# Interface Analysis of a Nanobody Against a Pseudonocardia FHA Domain-Containing Protein

## The two chains and the site

The target was an FHA domain-containing protein from Pseudonocardia, and the binder was a nanobody. Both chains are numbered sequentially from their first residue.

Target sequence: MQQRPSAEHTLFVQTLAGSATFGPKEGREVLFGRNRPLVHLTLGEDDPQVSREHGRLRFTGGRWWLSNSGRTGIRFPAGTELRPGGEPVPVPPGYTLVTVLGSPGREHALEVRVSGPDRVRPLPRHDDSTRVPRPWPLDGDERLAALALARRYLQNDPRPAPQSWRQVSDEMQQADPGGGWTHRRAEHTVRAIRERLSAAGVAGLLASEIEPPVGNRLNENLVAELIRTNTVTEPDLDELDREPG

Starting nanobody: DVQLVESGGGLVQPGGSLRLSCAASGRRFSSLLFGWFRQAPGKAREFVVAIGRHRKFADAVSLEGRFTISRDNAKNTVYLQINSLRPEDTAVYYCASLEYWNRGSVLLAEEYDYWGQGTLVTVSS

Predicted complex (target, then binder):
Amino acid sequence: MQQRPSAEHTLFVQTLAGSATFGPKEGREVLFGRNRPLVHLTLGEDDPQVSREHGRLRFTGGRWWLSNSGRTGIRFPAGTELRPGGEPVPVPPGYTLVTVLGSPGREHALEVRVSGPDRVRPLPRHDDSTRVPRPWPLDGDERLAALALARRYLQNDPRPAPQSWRQVSDEMQQADPGGGWTHRRAEHTVRAIRERLSAAGVAGLLASEIEPPVGNRLNENLVAELIRTNTVTEPDLDELDREPG
Amino acid sequence: DVQLVESGGGLVQPGGSLRLSCAASGRRFSSLLFGWFRQAPGKAREFVVAIGRHRKFADAVSLEGRFTISRDNAKNTVYLQINSLRPEDTAVYYCASLEYWNRGSVLLAEEYDYWGQGTLVTVSS
Repeated sequence: MQQRPSAEHTLFVQTLAGSATFGPKEGREVLFGRNRPLVHLTLGEDDPQVSREHGRLRFTGGRWWLSNSGRTGIRFPAGTELRPGGEPVPVPPGYTLVTVLGSPGREHALEVRVSGPDRVRPLPRHDDSTRVPRPWPLDGDERLAALALARRYLQNDPRPAPQSWRQVSDEMQQADPGGGWTHRRAEHTVRAIRERLSAAGVAGLLASEIEPPVGNRLNENLVAELIRTNTVTEPDLDELDREPG
Repeated sequence: DVQLVESGGGLVQPGGSLRLSCAASGRRFSSLLFGWFRQAPGKAREFVVAIGRHRKFADAVSLEGRFTISRDNAKNTVYLQINSLRPEDTAVYYCASLEYWNRGSVLLAEEYDYWGQGTLVTVSS
């Protein structure tokens, strides 16, 4: 299998609520703010001074640009502050700590890493510069199955793979003891996700699209799509892992 | 296919409390997401809180510690506890349900599949 190497300008972002990785696609926007359902990266959920959609990272012209559409400032290293509505600021390669200013005495970290040079092919030009990926809608059973399937990816296992149907069904049963979860029912639940996303245009989610042997390819492709779109994230694992009672 | 019936509204004095209920029927209750919305006179309908299987969704401003959502899967009922009521909380409160959701759709009234008739909460000035 030929894995795509990390592209130069790959964006890795992290907040207390979760982390995500985005490749450099012209016009791509990564939203952050207080309102978890509206943004890719949530921060300051309990801080009313952080705007619901506070800012964004936009890839254009070979660089990631940080902009502030919120009501408070965003602190950039070396004392620079990006005021509400100010000119976008380029994010350099390497590590950058960005701080969203909130209520008095409160600050919210957005840790940003942009990968340095590698031999990355240029991304194709697109006319979708104003669109951002939206998470896929799932029902409550599908969410449990998707989280269990993707667990190793979400927990940053160095060699992640989709969990087996036995592992998935066991975790679903623990999270939903009344659900009657078997490995067969878990598999059917995940298949429903793949079929619906395939009908909506996601490639590589049907066995007919994969050259035999199919192996784990369908589940790998599904997990990649769910993570790419932030349909599932590491903090969402709380839905699967019950808190001590 | 999902029926939602709200109850528990009424007239309250400022600082009082109410518990709203939403009885659901029709589909597997535990796989649904439920949300509460409200609409004050002359204003747009706005998101208050929602609950999936376990995870709660809320706007931090509207929370202020006064609005608490819970669900009882055995009784197929969702609750909204409203404490420290203020005149600006006066609104029709709607229970709504969503079969397939993502973090973005939870806040958007137009994404919800099923709606109750609403229950009026009036906080005297």

Every structure and every verdict on binding below was computed, not measured.

In the starting model, the nanobody met a target surface rich in acids. From CDR1, R28 formed salt bridges with target D141 and D176, though it also lay near the like-charged R185, and the backbone of S31 bonded to that of G140. From CDR2, R53 paired with D141 and D176, R55 paired with D236 and E239, and H54 rested on E239. In CDR3, Y100 and W101 lay along the target's P137–R143 stretch, where a loop runs into a helix. N102 bonded to the backbone of P135, and R103 reached N230 and D236.

## CDR1 and the tip of CDR3

Trial 1 combined R28H, S31A and L107I. R28 held the salt bridges to D141 and D176, S31 the backbone bond to G140, and L107 had no lasting contact. The trio was computed to be strongly unfavorable, and the starting design remained the current lead. The binder could not be placed reliably, so no new contacts can be read. Weaker positive charge at position 28 may have contributed, but the swaps were not separated.

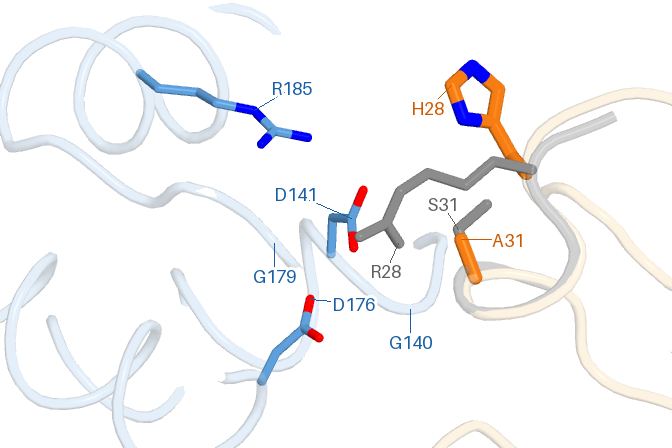
R28H and S31A near target G140, D141, D176, G179 and R185, with the variant laid onto the earlier pose; old side chains are gray, new ones orange and target residues blue. Only one of the repeated predictions is pictured each time, with dashes for its possible hydrogen bonds; some don't hold up in repeat predictions, and the text doesn't count them.

Trial 2 paired E99W with N102L. E99 only grazed target L138 and D139, while N102 bonded to the backbone of P135 and lay against that residue. Together the swaps were computed to be strongly unfavorable, and the lead stood. Again no dependable pose emerged. Leucine cannot replace a side-chain hydrogen bond, which may be part of the reason, though E99W could equally be responsible.

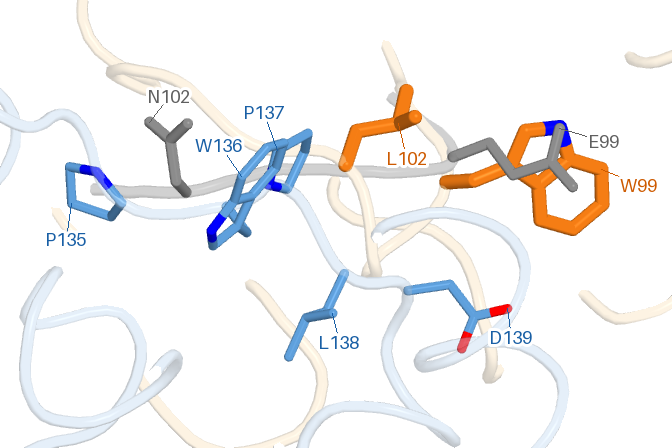
E99W and N102L near target P135, W136, P137, L138 and D139, with the variant laid onto the earlier pose.

Trial 3 made one swap, R28L, at the residue that paired with D141 and D176. It was computed to be unfavorable, by a plain margin, and was not kept. L28 had no lasting target contact, and the pose shifted, with the H54 side chain now bonding to the backbone of A175. The likely reason is charge: leucine cannot form salt bridges with acids.

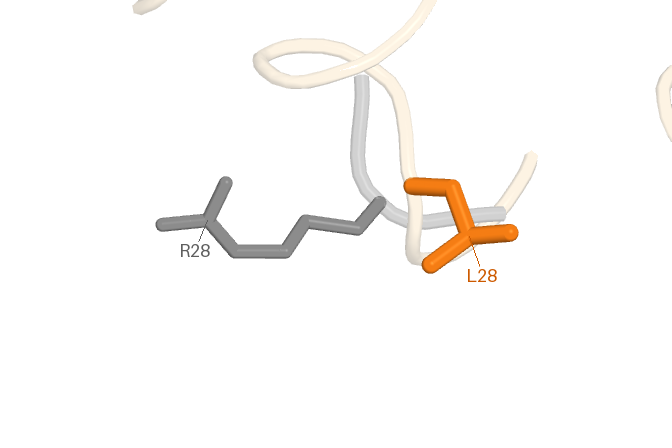
R28L, with the old binder laid onto the new pose; no target residue is close enough to be drawn.

Trial 4 was Y100I alone. Y100 lay against target P137, L138, D139, E142 and R196. The swap was computed to be unfavorable, again plainly, and the lead did not change. I100 kept only P137 and L138. The pose moved, giving H54 and R55 backbone bonds to E239 and bringing H54 against P244. Isoleucine is smaller than tyrosine and not aromatic, which probably explains the lost coverage.

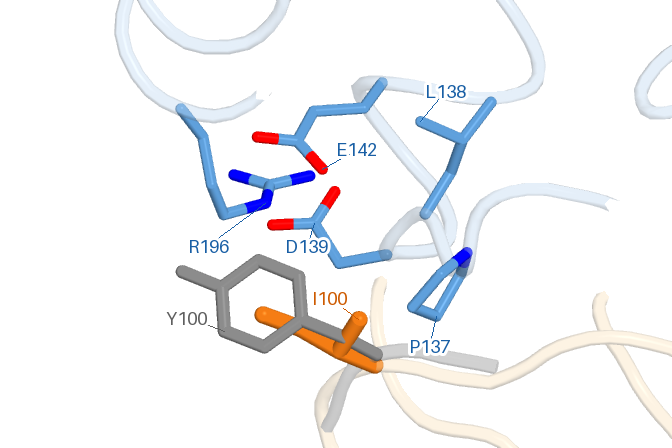
Y100I near target P137, L138, D139, E142 and R196.

Trial 5 placed glycine at the same position, Y100G, removing the side chain that covered P137 through R196. This was computed to be strongly unfavorable, so Y100 stayed. The model gave no trustworthy placement for the binder. With no side chain at all, glycine presumably left this part of the target uncovered.

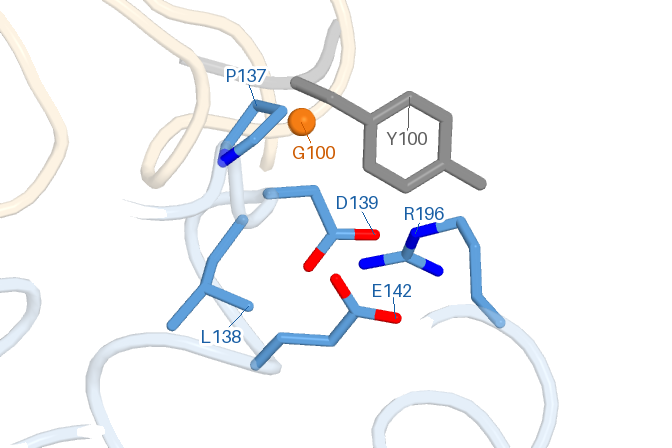
Y100G near target P137, L138, D139, E142 and R196, with the variant laid onto the earlier pose.

## The middle and flanks of CDR3

Trial 6 was G104L alone. G104 had no lasting target contact. The swap was computed to be favorable, and G104L was carried forward in a new current lead. After a shift in pose, L104 rested against Y95 and E111 on the target's strands. A likely reason is size: leucine offers a nonpolar side chain where glycine has none.

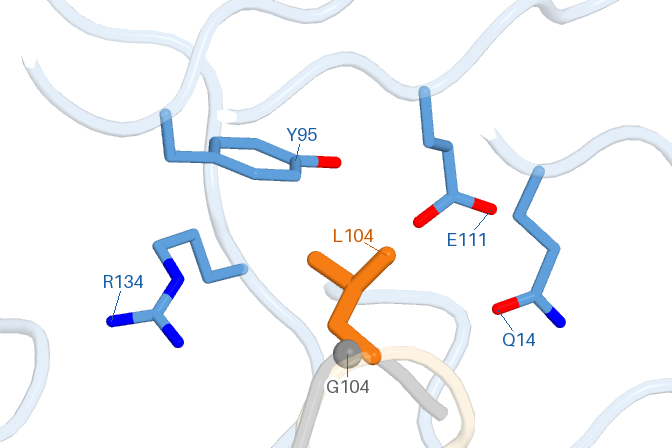
G104L near target Q14, Y95, E111 and R134, with the old binder laid onto the new pose.

Trial 7 combined R28M, S31Q and E99N. In the lead, R28 paired with D141 and D176, the S31 backbone bonded to that of G140, and E99 lightly met L138 and D139. The set was computed to be strongly unfavorable, and the lead was retained. No reliable pose resulted. Methionine, like leucine, carries no charge to pair with the acids, a plausible contribution that this trial could not isolate.

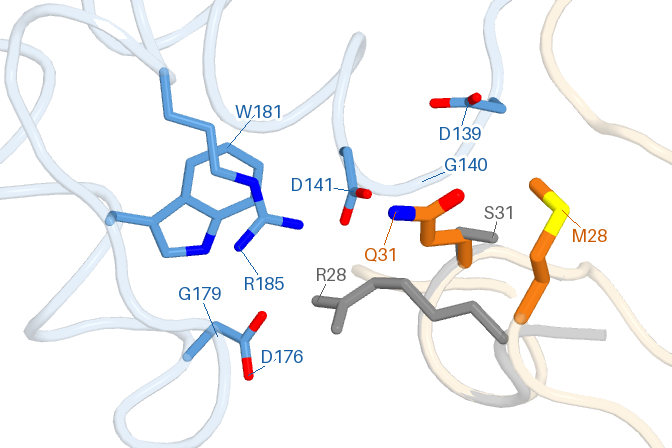
R28M and S31Q near target D139, G140, D141, D176, G179, W181 and R185, with the variant laid onto the earlier pose.

Trial 8 joined E99F, Y100H and Y112F. E99 was still at the edge of L138 and D139, Y100 covered P137, L138, D139 and R196, and Y112 made slight contact with Q3. The combination was computed to be unfavorable, by a plain margin, and none of it was kept. Yet H100 retained the tyrosine's neighbors and added a hydrogen bond to R196, and F99 settled on D139. Only Y112's slight contact was lost as the pose shifted. These contacts do not explain the result.

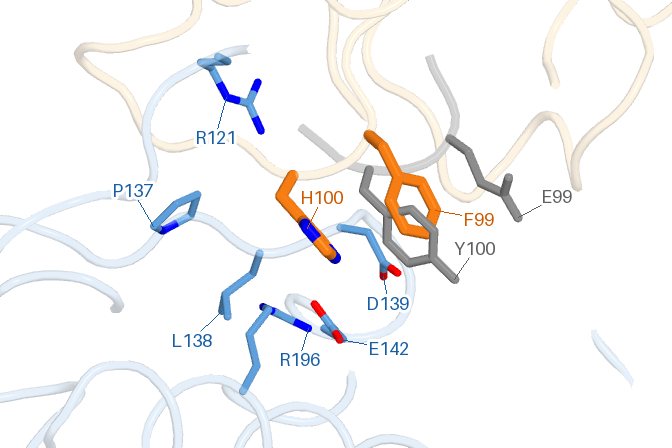
E99F and Y100H near target R121, P137, L138, D139, E142 and R196.

## CDR2 and its CDR3 neighbors

Trial 9 brought together R53K, F57Y and L107Y. R53 paired with D141 and D176 and lay against L144 and D176; F57 had no lasting contact, and L107 rested on S19. The trio was computed to be favorable, and all three swaps entered the current lead. K53 kept both salt bridges and also met G140. Y57 came only lightly near R143 and E239, and Y107 had no steady contact. With the shifted pose, R28 now paired with D139 instead of D141 and D176, leaving R185 behind, while H54 reached L144 and the backbone of A175. Lysine preserves the positive charge facing the acids, but the gain cannot be assigned to any one swap.

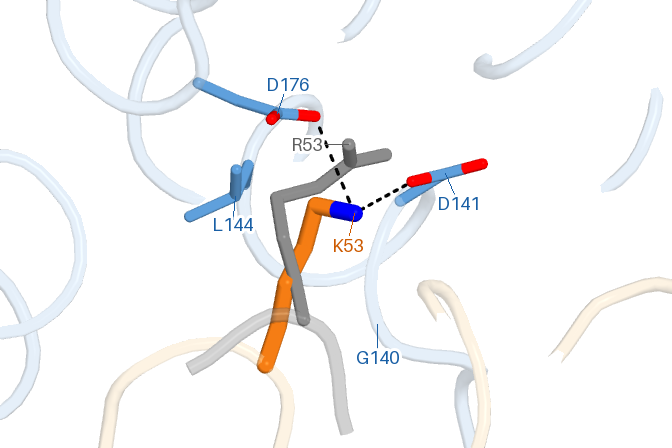
R53K near target G140, D141, L144 and D176.

Trial 10 combined K53R, Y100N and W101F. K53 held D141 and D176, Y100 covered P137, L138, D139 and R196, and W101 lay against D139, G140 and R143 with a backbone bond to L138. The set was computed to be strongly unfavorable, and the lead was unchanged. R53 kept the salt bridges and F101 kept its predecessor's contacts. N100 lost R196 but bonded to the backbone of D139, and H54 lost L144. Asparagine's smaller, non-aromatic side chain may have mattered, although the surviving contacts do not account for so large a drop.

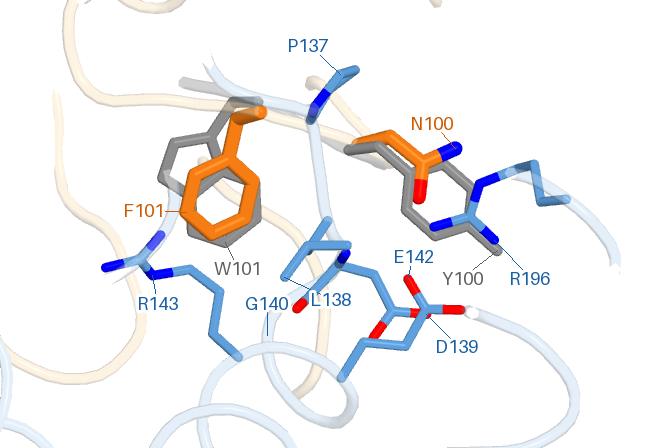
Y100N and W101F near target P137, L138, D139, G140, E142, R143 and R196, with the old binder laid onto the new pose.

Trial 11 paired H54Q with R103P. H54 lay against L144 and E239 and bonded to the backbone of A175, while R103 touched P135 and N230 only lightly. The pair was computed to be neither favorable nor unfavorable to any clear degree, and it was not carried forward. Q54 reproduced the histidine's contacts, P103 lightly met S19 and R143 instead, and K53 gained contact with D141 in a shifted pose. Glutamine is also polar, which probably let it stand in for histidine.

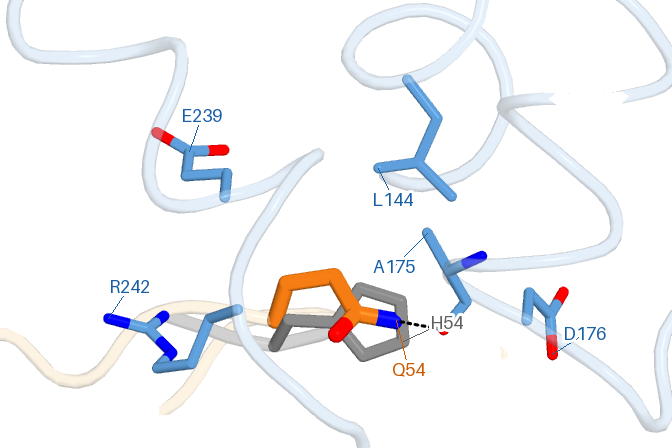
H54Q near target L144, A175, D176, E239 and R242, with the old binder laid onto the new pose.

## R28, H54 and R103 together with their neighbors

Trial 12 combined R28Y, D59T and R103M. R28 formed its salt bridge with D139, D59 had no lasting contact, and R103 remained a light neighbor of P135 and N230. The swaps were computed to be strongly unfavorable, and the lead held. The binder had no dependable position in the model. Loss of the positive charge at position 28 is a reasonable suspect, but the trial does not separate it from the other changes.

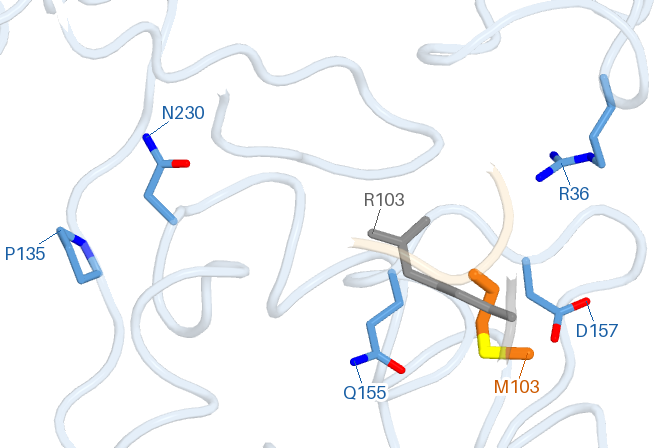
R103M near target R36, P135, Q155, D157 and N230.

Trial 13 paired H54F with E99K. H54 met L144 and E239 and bonded to the backbone of A175; E99 sat lightly beside L138 and D139. The pair was computed to be favorable, and both swaps joined the current lead. In a shifted pose, F54 lay against L144, A175, D176 and R242, while K99 kept the same light contacts as the glutamate. Phenylalanine's larger nonpolar ring may have helped, though E99K arrived with it and could share the credit.

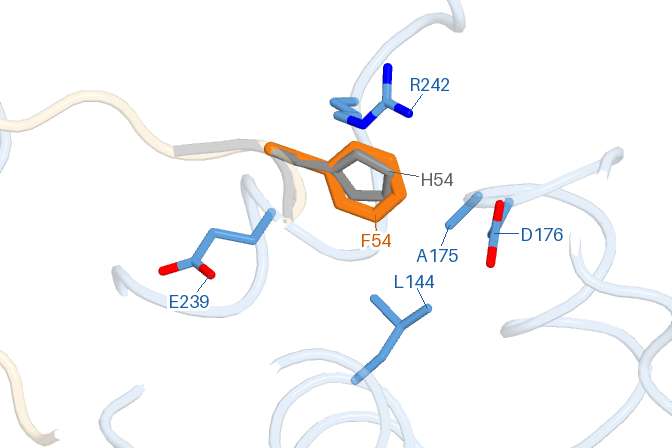
H54F near target L144, A175, D176, E239 and R242, with the old binder laid onto the new pose.

Trial 14 was R103V alone. In this lead R103 formed a salt bridge with E111 and bonded to the backbone of N230. The swap was computed to be about neutral, and R103 was retained. V103 had no lasting contact, and the pose shifted. Valine cannot replace the charge pairing, so the arginine's links apparently added little to the prediction.

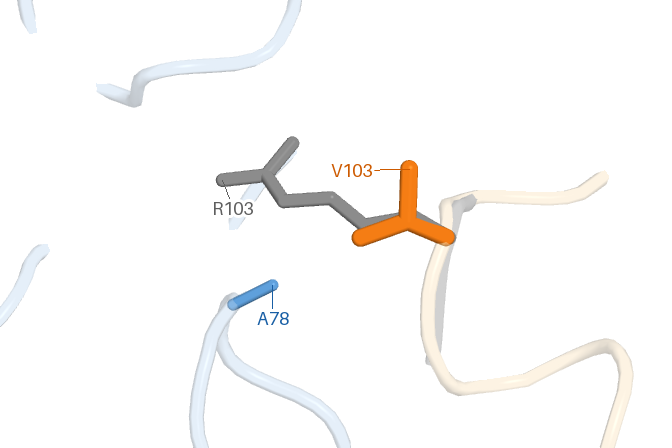
R103V near target A78, with the old binder laid onto the new pose.

## The final lead

The lead after Trial 13 was the overall best, computed to be far more favorable than the start. It carried G104L, R53K, F57Y, L107Y, H54F and E99K.

Final nanobody: DVQLVESGGGLVQPGGSLRLSCAASGRRFSSLLFGWFRQAPGKAREFVVAIGKFRKYADAVSLEGRFTISRDNAKNTVYLQINSLRPEDTAVYYCASLKYWNRLSVYLAEEYDYWGQGTLVTVSS

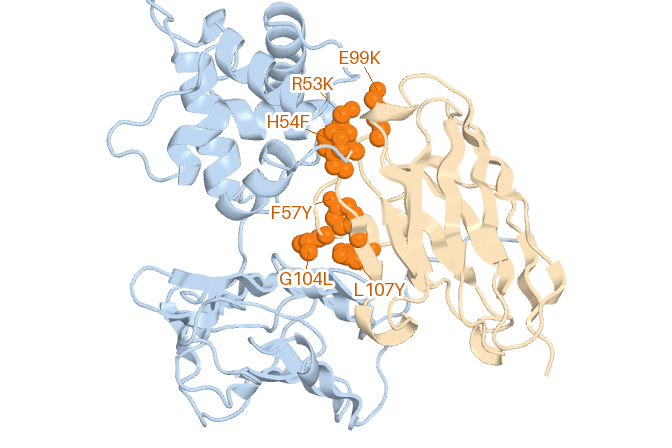
The whole final complex, with the target pale blue, the binder pale orange and the side chains that differ from the start shown as orange spheres.

## What this target wants from a binder

The predictions favored positive charge facing the target's acids. At position 28, arginine was preferred: R28L alone was unfavorable, and histidine, methionine and tyrosine appeared only in unfavorable combinations. At position 53, both arginine and lysine paired with D141 and D176, so a basic side chain seems to be the need; which is better was not isolated. R55, never varied, paired with D236 and E239 in the final model.

Position 100 called for a large aromatic side chain along P137, L138, D139 and R196. Isoleucine and glycine each failed alone in the predictions, glycine more severely. Histidine and asparagine came only in unfavorable combinations, so their own effects remain open.

Position 104 favored a nonpolar side chain over glycine, the clearest single gain, with L104 resting on Y95 in the final model. At position 54, phenylalanine beside L144, A175, D176 and R242 looked promising, but its benefit was never separated from that of E99K. Position 103 appeared tolerant: valine alone was neutral.

N102, bonded to the backbone of P135, and W101, beside D139 and G140, are sensible to keep, although their replacements were tested only in groups. The predictions advise most firmly against removing the charge at 28 or shrinking the side chain at 100.